The target is a bacterial peptide-methionine (S)-S-oxide reductase, an enzyme that repairs oxidized methionine. The site combines a cysteine-containing stretch, an aromatic patch and polar loops, with several basic side chains around them.

Target sequence: MKLEKIGFGGGCHWCTEAVFQYLNGVDKVEQGYISTSSKPELFYEAVIVHFDPKIISQKTLIRIHLSTHKSSSDHSMRYKYLSAVYSFEQDQHAEAESILSNLSEQDKKFITRVYKFGDFKASREEIRNYYATDPKRPFCRSYIQPKLEFLDKKFSKYLKNNPKG

Starting minibinder, 85 residues: MSRRLRRRLLRRLHRRLRRRLLRRFRRRLRRRGGFTKYSEEEKEEMLDFVMYSYQDMNGMEVDELTEDDLDYIYEVFAEMVLPKR

The predicted pose of the binder on its target:
Amino acid sequence: MKLEKIGFGGGCHWCTEAVFQYLNGVDKVEQGYISTSSKPELFYEAVIVHFDPKIISQKTLIRIHLSTHKSSSDHSMRYKYLSAVYSFEQDQHAEAESILSNLSEQDKKFITRVYKFGDFKASREEIRNYYATDPKRPFCRSYIQPKLEFLDKKFSKYLKNNPKG
Amino acid sequence: MSRRLRRRLLRRLHRRLRRRLLRRFRRRLRRRGGFTKYSEEEKEEMLDFVMYSYQDMNGMEVDELTEDDLDYIYEVFAEMVLPKR
């Protein structure tokens, strides 16, 4: 079995971590900060998602990301929350750009762009798996739970704990 | 006002509000009897994180936050910095 990697940014990485950890076919989510290859010194909140493409596709992961963060909003906080897909391979990069282009034509204009991965800094250990450790905390109830409920409604067949599979 | 100048202004306002809120929240947190294990710098970073997360999720800029928004931010911040009862 060969896992692939893809990075995502655009909102709080506690929220992003929880979203992708909820999905079937996602083996590991690394919470931290990612830079782009063009500006490797500038880091943004992000995650690296390790997934099995036989179970969940890159397209589905991108659709979920676009649906679970403010992907159309160019607000002033983008210097911390770059709205991004981070590619690790040339073919992955080209495919991700095609996916974003096609989805923008069908729905709405996304500010999300594909960037080549630069570097990664892991979060402090104490804040990793924030939702999984205690989902009853106010942050989890206020910010994370609504995103998971959205996934339950709109992406139910891709969820790790779906009884129907 | 240019978009670049407005964004610089909003970041400055964010830092001022964060500083004011931390002083206000510290006063409230003392009354709740909690000594926290976090340094003042760590508390500042944590409040910054909650403020930005709230704004991003609600599509708001810092100059749009109301007192009700700040009360919500306080609740989340307090749960992060206080020990579990």
């Amino acid at each position: 079995m060969k896992l692939e990697k893809i990075g995502f940014g655009g909102g709080c990485h506690w929220c992003t971590e929880a979203v992708f950890q909820y999905l079937n076919g996602v083996d590991k989510v690394e919470q931290g900060y990612i830079s782009t290859s063009s500006k490797p010194e500038l880091f943004y909140e992000a995650v690296i998602v390790h997934f099995d493409p036989k179970i969940i596709s890159q397209k589905t992961l991108i659709r979920i990301h676009l649906s679970t963060h403010k992907s159309s909003s160019d607000h002033s906080m983008r210097y911390k929350y770059l709205s991004a897909v981070y590619s690790f391979e040339q073919d992955q990069h080209a495919e991700a750009e095609s996916i974003l282009s096609n989805l923008s034509e069908q729905d709405k204009k996304f500010i999300t762009r594909v960037y080549k991965f630069g570097d990664f800094k892991a979060s402090r250990e104490e804040i990793r798996n924030y939702y999984a450790t205690d989902p009853k905390r106010p942050f989890c109830r206020s910010y994370i739970q609504p995103k998971l409920e959205f996934l339950d409604k709109k992406f139910s067949k891709y969820l790790k704990n779906n009884p129907k599979g | 006002m240019s978009r670049r100048l407005r964004r610089r202004l909003l970041r400055r306002l964010h830092r001022r509000l964060r500083r004011r809120l931390l002083r206000r929240f510290r006063r409230r947190l003392r009354r709740r009897g909690g000594f926290t294990k976090y340094s003042e710098e760590e508390k500042e970073e944590m409040l910054d994180f909650v403020m930005y997360s709230y704004q991003d999720m609600n599509g708001m800029e810092v100059d749009e936050l109301t007192e009700d928004d700040l009360d919500y931010i306080y609740e989340v911040f307090a749960e992060m910095v206080l020990p579990k009862r």

Every structure and binding outcome here comes from computation, with no experimental measurement behind it. The starting binder makes most of its contacts through helix 2, supported by helices 1 and 3. Each round modifies the current lead, the best design so far.

## Round 1: Tyr52Trp

Tyr52Trp is predicted to be neutral, so tyrosine stays. Both rings sit on helix 2 against the target's Met77, Lys80 and Tyr81. Tryptophan drops the hydrogen bond to target Tyr79, suggesting that bond matters little here.

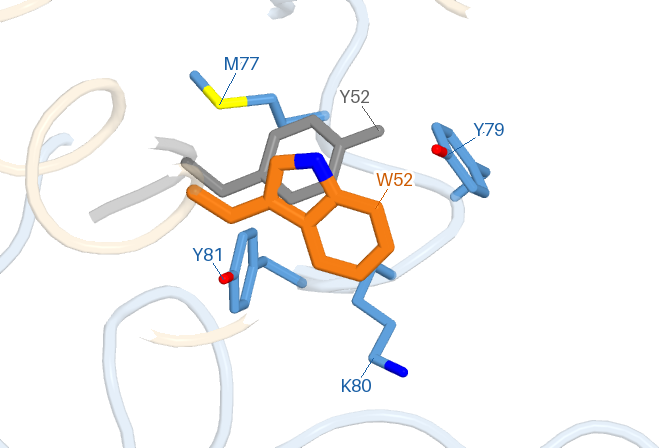
Tyr52Trp, with the old side chain gray, the new one orange, and target Met77, Tyr79, Lys80 and Tyr81 blue. Dashes in these pictures mark polar contacts in a single prediction; the description keeps to bonds found in a majority of the models.

## Round 2: Leu47Ala and Thr66Asp

Leu47Ala with Thr66Asp is predicted to improve binding, giving a new lead. Neither position, in helix 2 and a loop respectively, touches the target steadily before or after. The binder shifts, bringing its His14 against target Met77 and its Val50 against Phe139, so the benefit may be indirect.

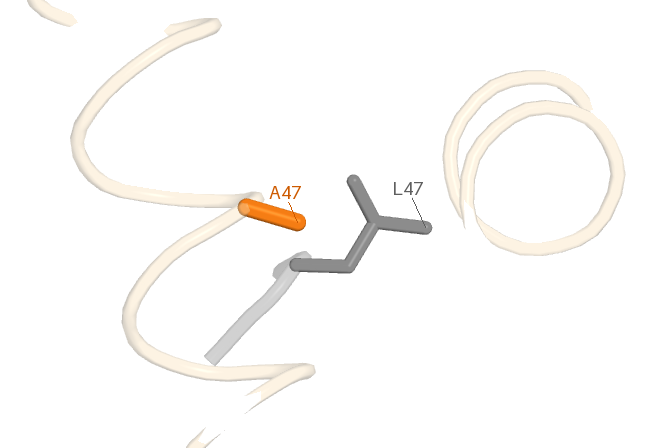
Leu47Ala, with no target residue near enough to draw.

## Round 3: Glu45Ser and Glu79Lys

The calculation strongly disfavors Glu45Ser with Glu79Lys. In the current lead, binder Glu45 forms a salt bridge with target Arg124, and binder Glu79 rests against Pro138. The variant cannot be placed reliably, though removing acids beside a basic surface is a plausible cause.

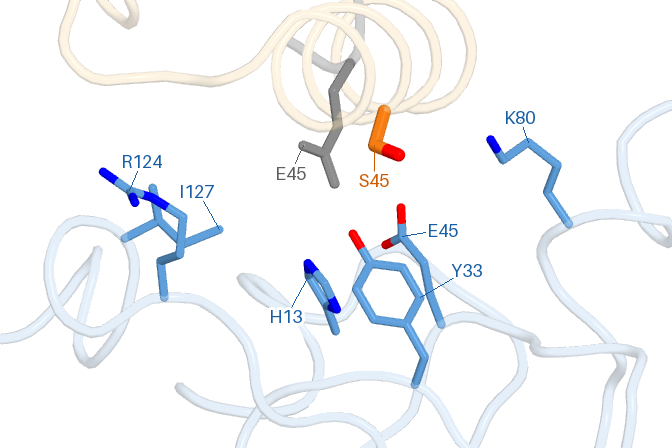
Binder Glu45Ser amid target residues including His13, Lys80 and Arg124.

## Round 4: Phe35Arg

Predicted binding is weaker with Phe35Arg. Neither side chain at this loop position holds a steady target contact. Elsewhere, binder Val50 leaves target Phe139 and Tyr143 while other contacts form, and there is no clear explanation.

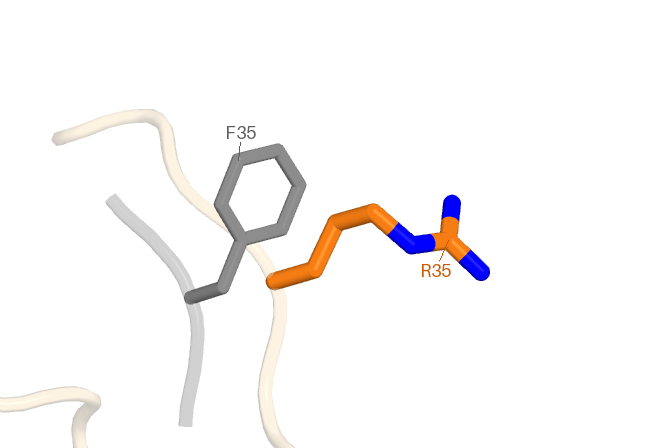
Phe35Arg, with no target residue within drawing range.

## Round 5: Arg3Asn and Tyr52Ala

Together, Arg3Asn and Tyr52Ala are predicted to be deleterious. The helix 1 swap removes a salt bridge to target Asp74. Alanine still touches target Met77 and Tyr81 but loses tyrosine's hydrogen bonds to His75 and the Gly10 backbone. Either loss could be responsible.

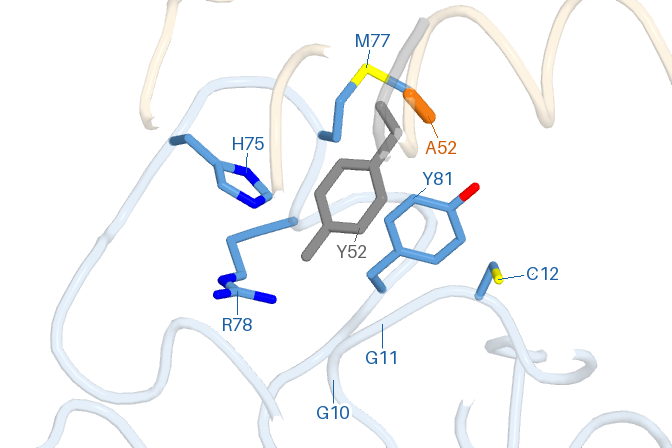
Tyr52Ala beside target residues including Gly10, His75, Met77 and Tyr81.

## Round 6: Phe49Asp

Phe49Asp is predicted to strengthen binding greatly and is carried forward. On helix 2, phenylalanine lay against the target's Cys12, His13, Trp14, Glu45 and Phe139. Aspartate keeps Cys12 and hydrogen-bonds to target Tyr81 through both side chain and backbone. A polar residue seems to suit this spot, even though aspartate puts a like charge near target Glu45.

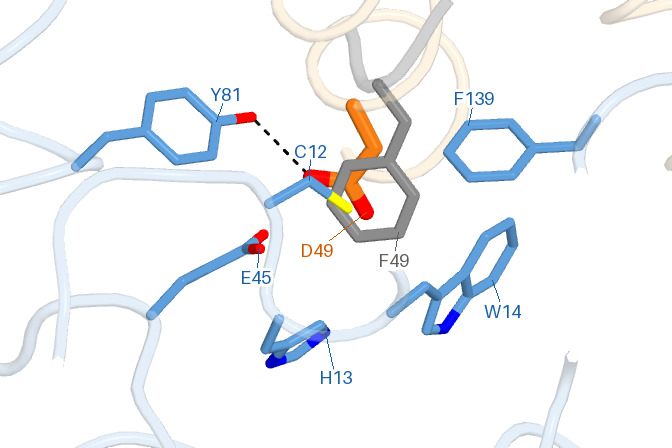
Phe49Asp with target Cys12, His13, Trp14, Glu45, Tyr81 and Phe139.

## Round 7: Asp49Lys and Tyr72Glu

Asp49Lys with Tyr72Glu is favored by the calculation, and both join the current lead. Lysine gives up the bonds to target Tyr81 but forms a salt bridge with Glu45, hydrogen-bonds to His13 and lies along Cys12 and Trp14. On helix 3, binder position 72 loses its contacts with target Ser142 and Tyr143. Turning repulsion into attraction may explain the gain, but neither swap is tested alone.

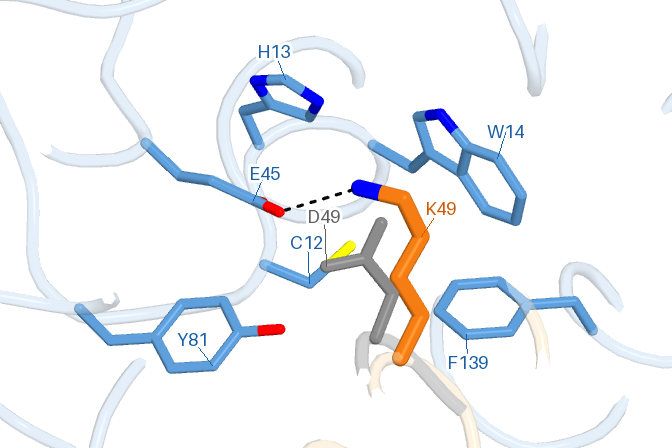
Asp49Lys among target residues including Cys12, His13, Trp14 and Glu45.

## Round 8: Tyr52Arg and Tyr54Met

Tyr52Arg plus Tyr54Met is predicted to impair binding severely. Arginine loses the hydrogen bonds to target Gly10 and Arg78 and brings positive charge close to Lys80. Methionine keeps tyrosine's contact with target Tyr143. Position 52 looks more disrupted, though both swaps may contribute.

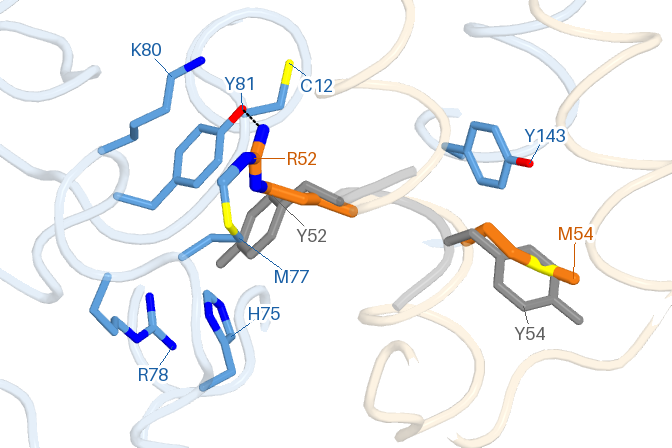
Tyr52Arg and Tyr54Met near target residues including Arg78, Lys80 and Tyr143.

## Round 9: Ser53Phe and Gln55His

With Ser53Phe and Gln55His, predicted binding is much weaker. Phenylalanine retains serine's contacts with target Phe139 and Tyr143 and adds Cys12 and Cys15, while histidine loses glutamine's hydrogen bond to target His75. Binder Tyr54 and Asp56 also lose contacts, so the added bulk may unseat helix 2.

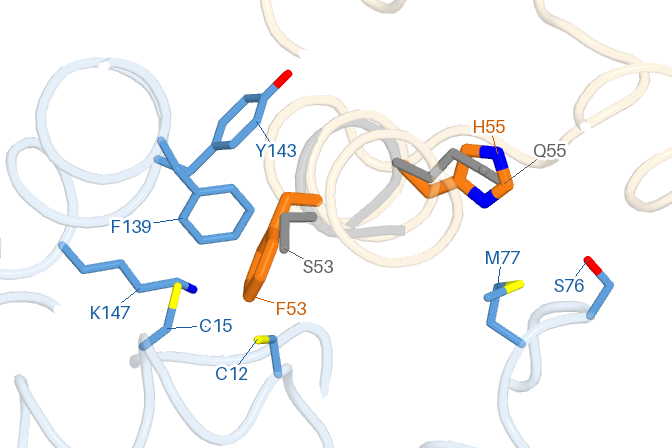
Ser53Phe and Gln55His with target residues including Cys12, Cys15, Phe139 and Tyr143.

## Round 10: Val76Glu

Val76Glu is strongly disfavored by the calculation. Like valine, glutamate reaches from helix 3 to target Pro138 and Tyr143, and it adds a hydrogen bond to the Phe139 backbone. That bond probably cannot repay the cost of stripping water from a charge on this hydrophobic patch.

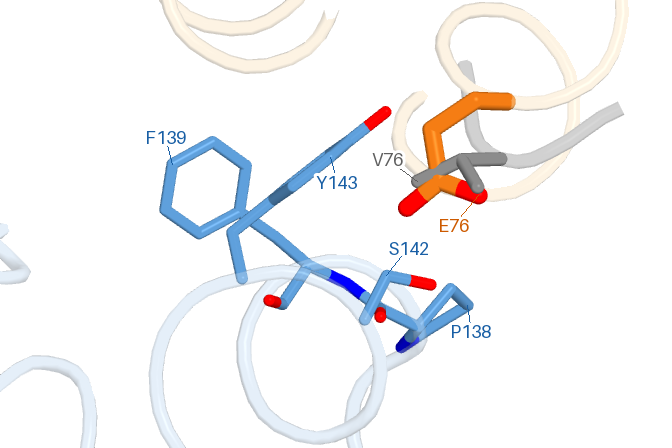
Val76Glu facing target Pro138, Phe139, Ser142 and Tyr143.

## Round 11: Glu42Asp and Gln55Arg

Glu42Asp and Gln55Arg, both on helix 2, are together predicted to weaken binding sharply. The shorter acid keeps the salt bridge to target Arg124 but no longer packs against it. Arginine bonds to target Ser76 instead of His75. Side-chain reach may matter at either position.

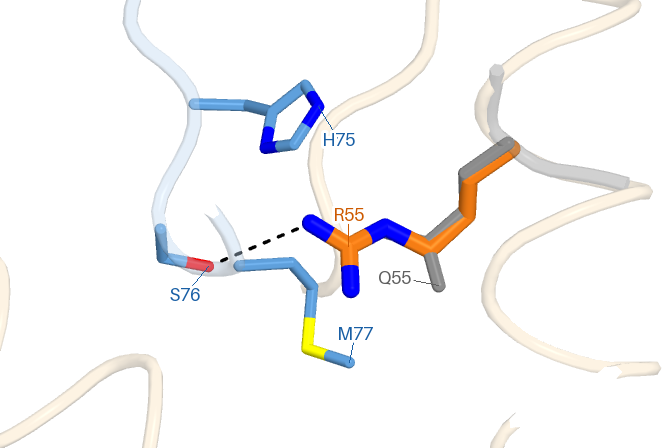
Gln55Arg beside target His75, Ser76 and Met77.

## Round 12: Arg11Lys and Val76Ser

The calculation disfavors Arg11Lys with Val76Ser. Lysine preserves helix 1's contact with target Tyr79. Serine trades valine's packing against target Pro138 and Tyr143 for a hydrogen bond to Tyr143. Although the swaps are paired, this fits a nonpolar preference at position 76.

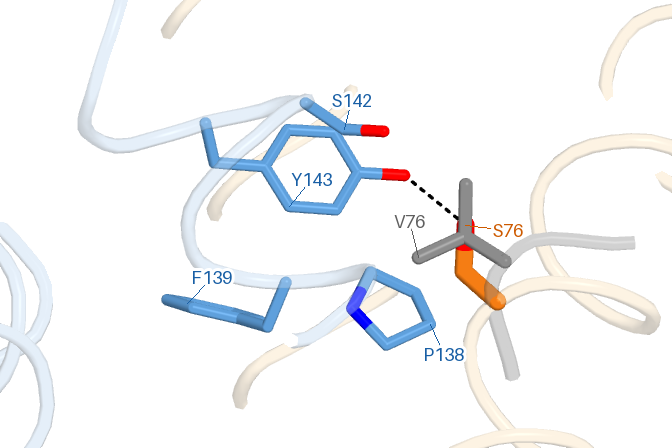
Val76Ser with target Pro138, Phe139, Ser142 and Tyr143.

## Round 13: Glu61Asp and Glu79Lys

Glu61Asp combined with Glu79Lys is predicted to impair binding. The shortened loop acid keeps its contacts with target His75 and Ser76. On helix 3, lysine still touches target Pro138 but loses the salt bridge to Arg141, making charge reversal the likelier cause.

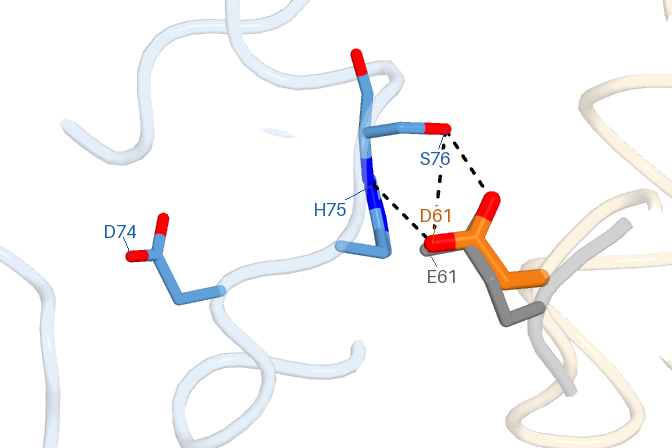
Glu61Asp next to target Asp74, His75 and Ser76.

## Round 14: Asp48Asn and Asp56Asn

Asp48Asn with Asp56Asn is predicted to be highly deleterious. These helix 2 acids formed salt bridges with target Lys80 and Lys147 respectively, whereas the amides only graze the target. Size hardly changes, so charge probably matters at one or both positions.

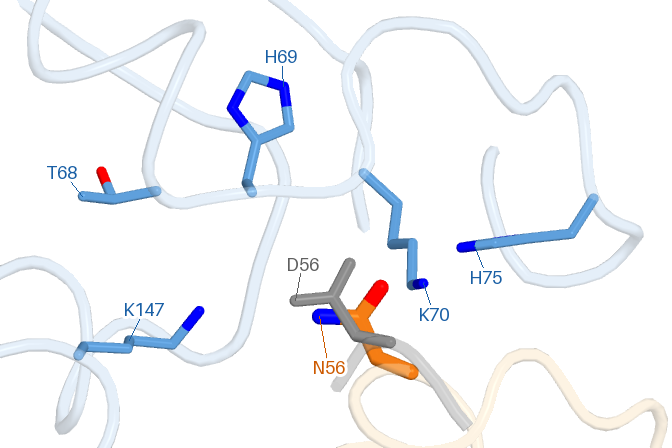
Asp56Asn among target residues including His69, Lys70 and Lys147.

## Round 15: Tyr52Arg and Met60Pro

Predicted binding is far weaker for Tyr52Arg with Met60Pro. Arginine bonds to target His75 but loses Gly10, Gly11 and Arg78. In the binder's loop, proline loses methionine's backbone hydrogen bond to His75, perhaps because it has no amide hydrogen to donate.

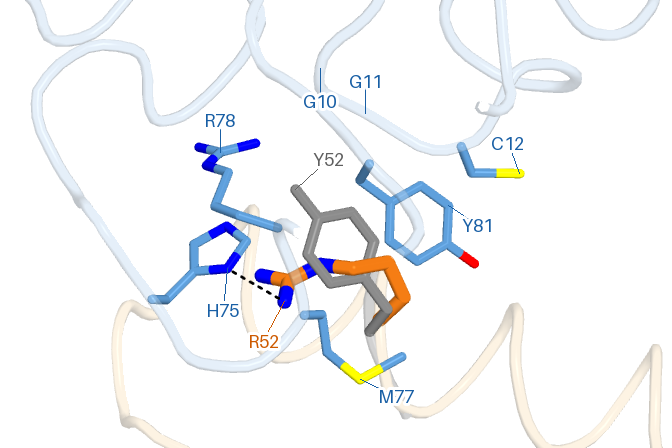
Tyr52Arg with target residues including Gly10, His75, Arg78 and Tyr81.

## Round 16: Leu10Ala and Gly59Ala

Leu10Ala plus Gly59Ala is heavily disfavored by the calculation. Trimming the helix 1 leucine leaves little contact with target Ser76, while loop position 59 only brushes target Lys70 either way. Binder Gln55 and Met60 lose their bonds to target His75, so the loop may need glycine's flexibility, but the contacts cannot settle this.

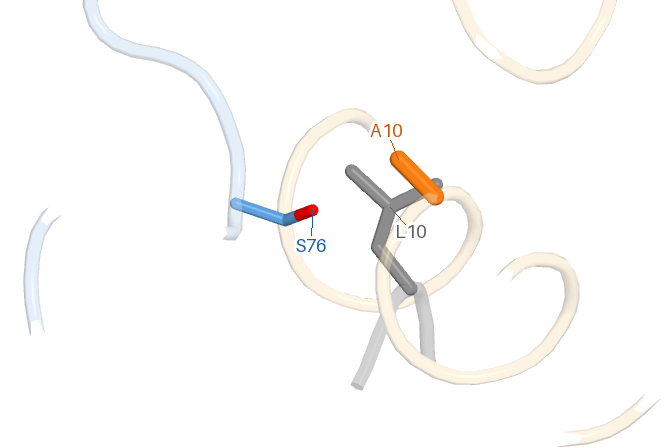
Leu10Ala beside target Ser76.

## The resulting design and the target's preferences

The best design comes from round 7 and carries Leu47Ala, Phe49Lys, Thr66Asp and Tyr72Glu relative to the start. Its modelled interface is confident, and its predicted binding is much stronger than the starting design's.

Final sequence: MSRRLRRRLLRRLHRRLRRRLLRRFRRRLRRRGGFTKYSEEEKEEMADKVMYSYQDMNGMEVDELDEDDLDEIYEVFAEMVLPKR

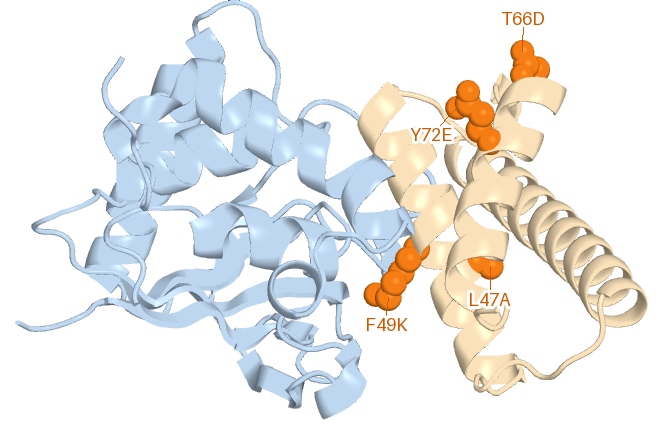
The final complex, with the target pale blue, the binder pale orange and changed side chains as orange spheres.

The predictions favor an interface built on helix 2. Binder position 49 prefers a polar side chain to phenylalanine, with lysine complementing target Glu45. Position 52 appears to need an aromatic ring against target Met77 and Tyr81. Facing the target's Pro138, Phe139 and Tyr143 patch, nonpolar Val76 is favored over charged or polar replacements, and a small residue at 53 looks safest.

Paired swaps suggest, less firmly, keeping binder acids at 45, 48, 56 and 79 opposite target Arg124, Lys80, Lys147 and Arg141 respectively. They also support preserving the hydrogen bonds from binder Gln55 and the Met60 backbone to target His75. The calculations argue against removing those negative charges, placing arginine at 52 or stiffening the loop after helix 2.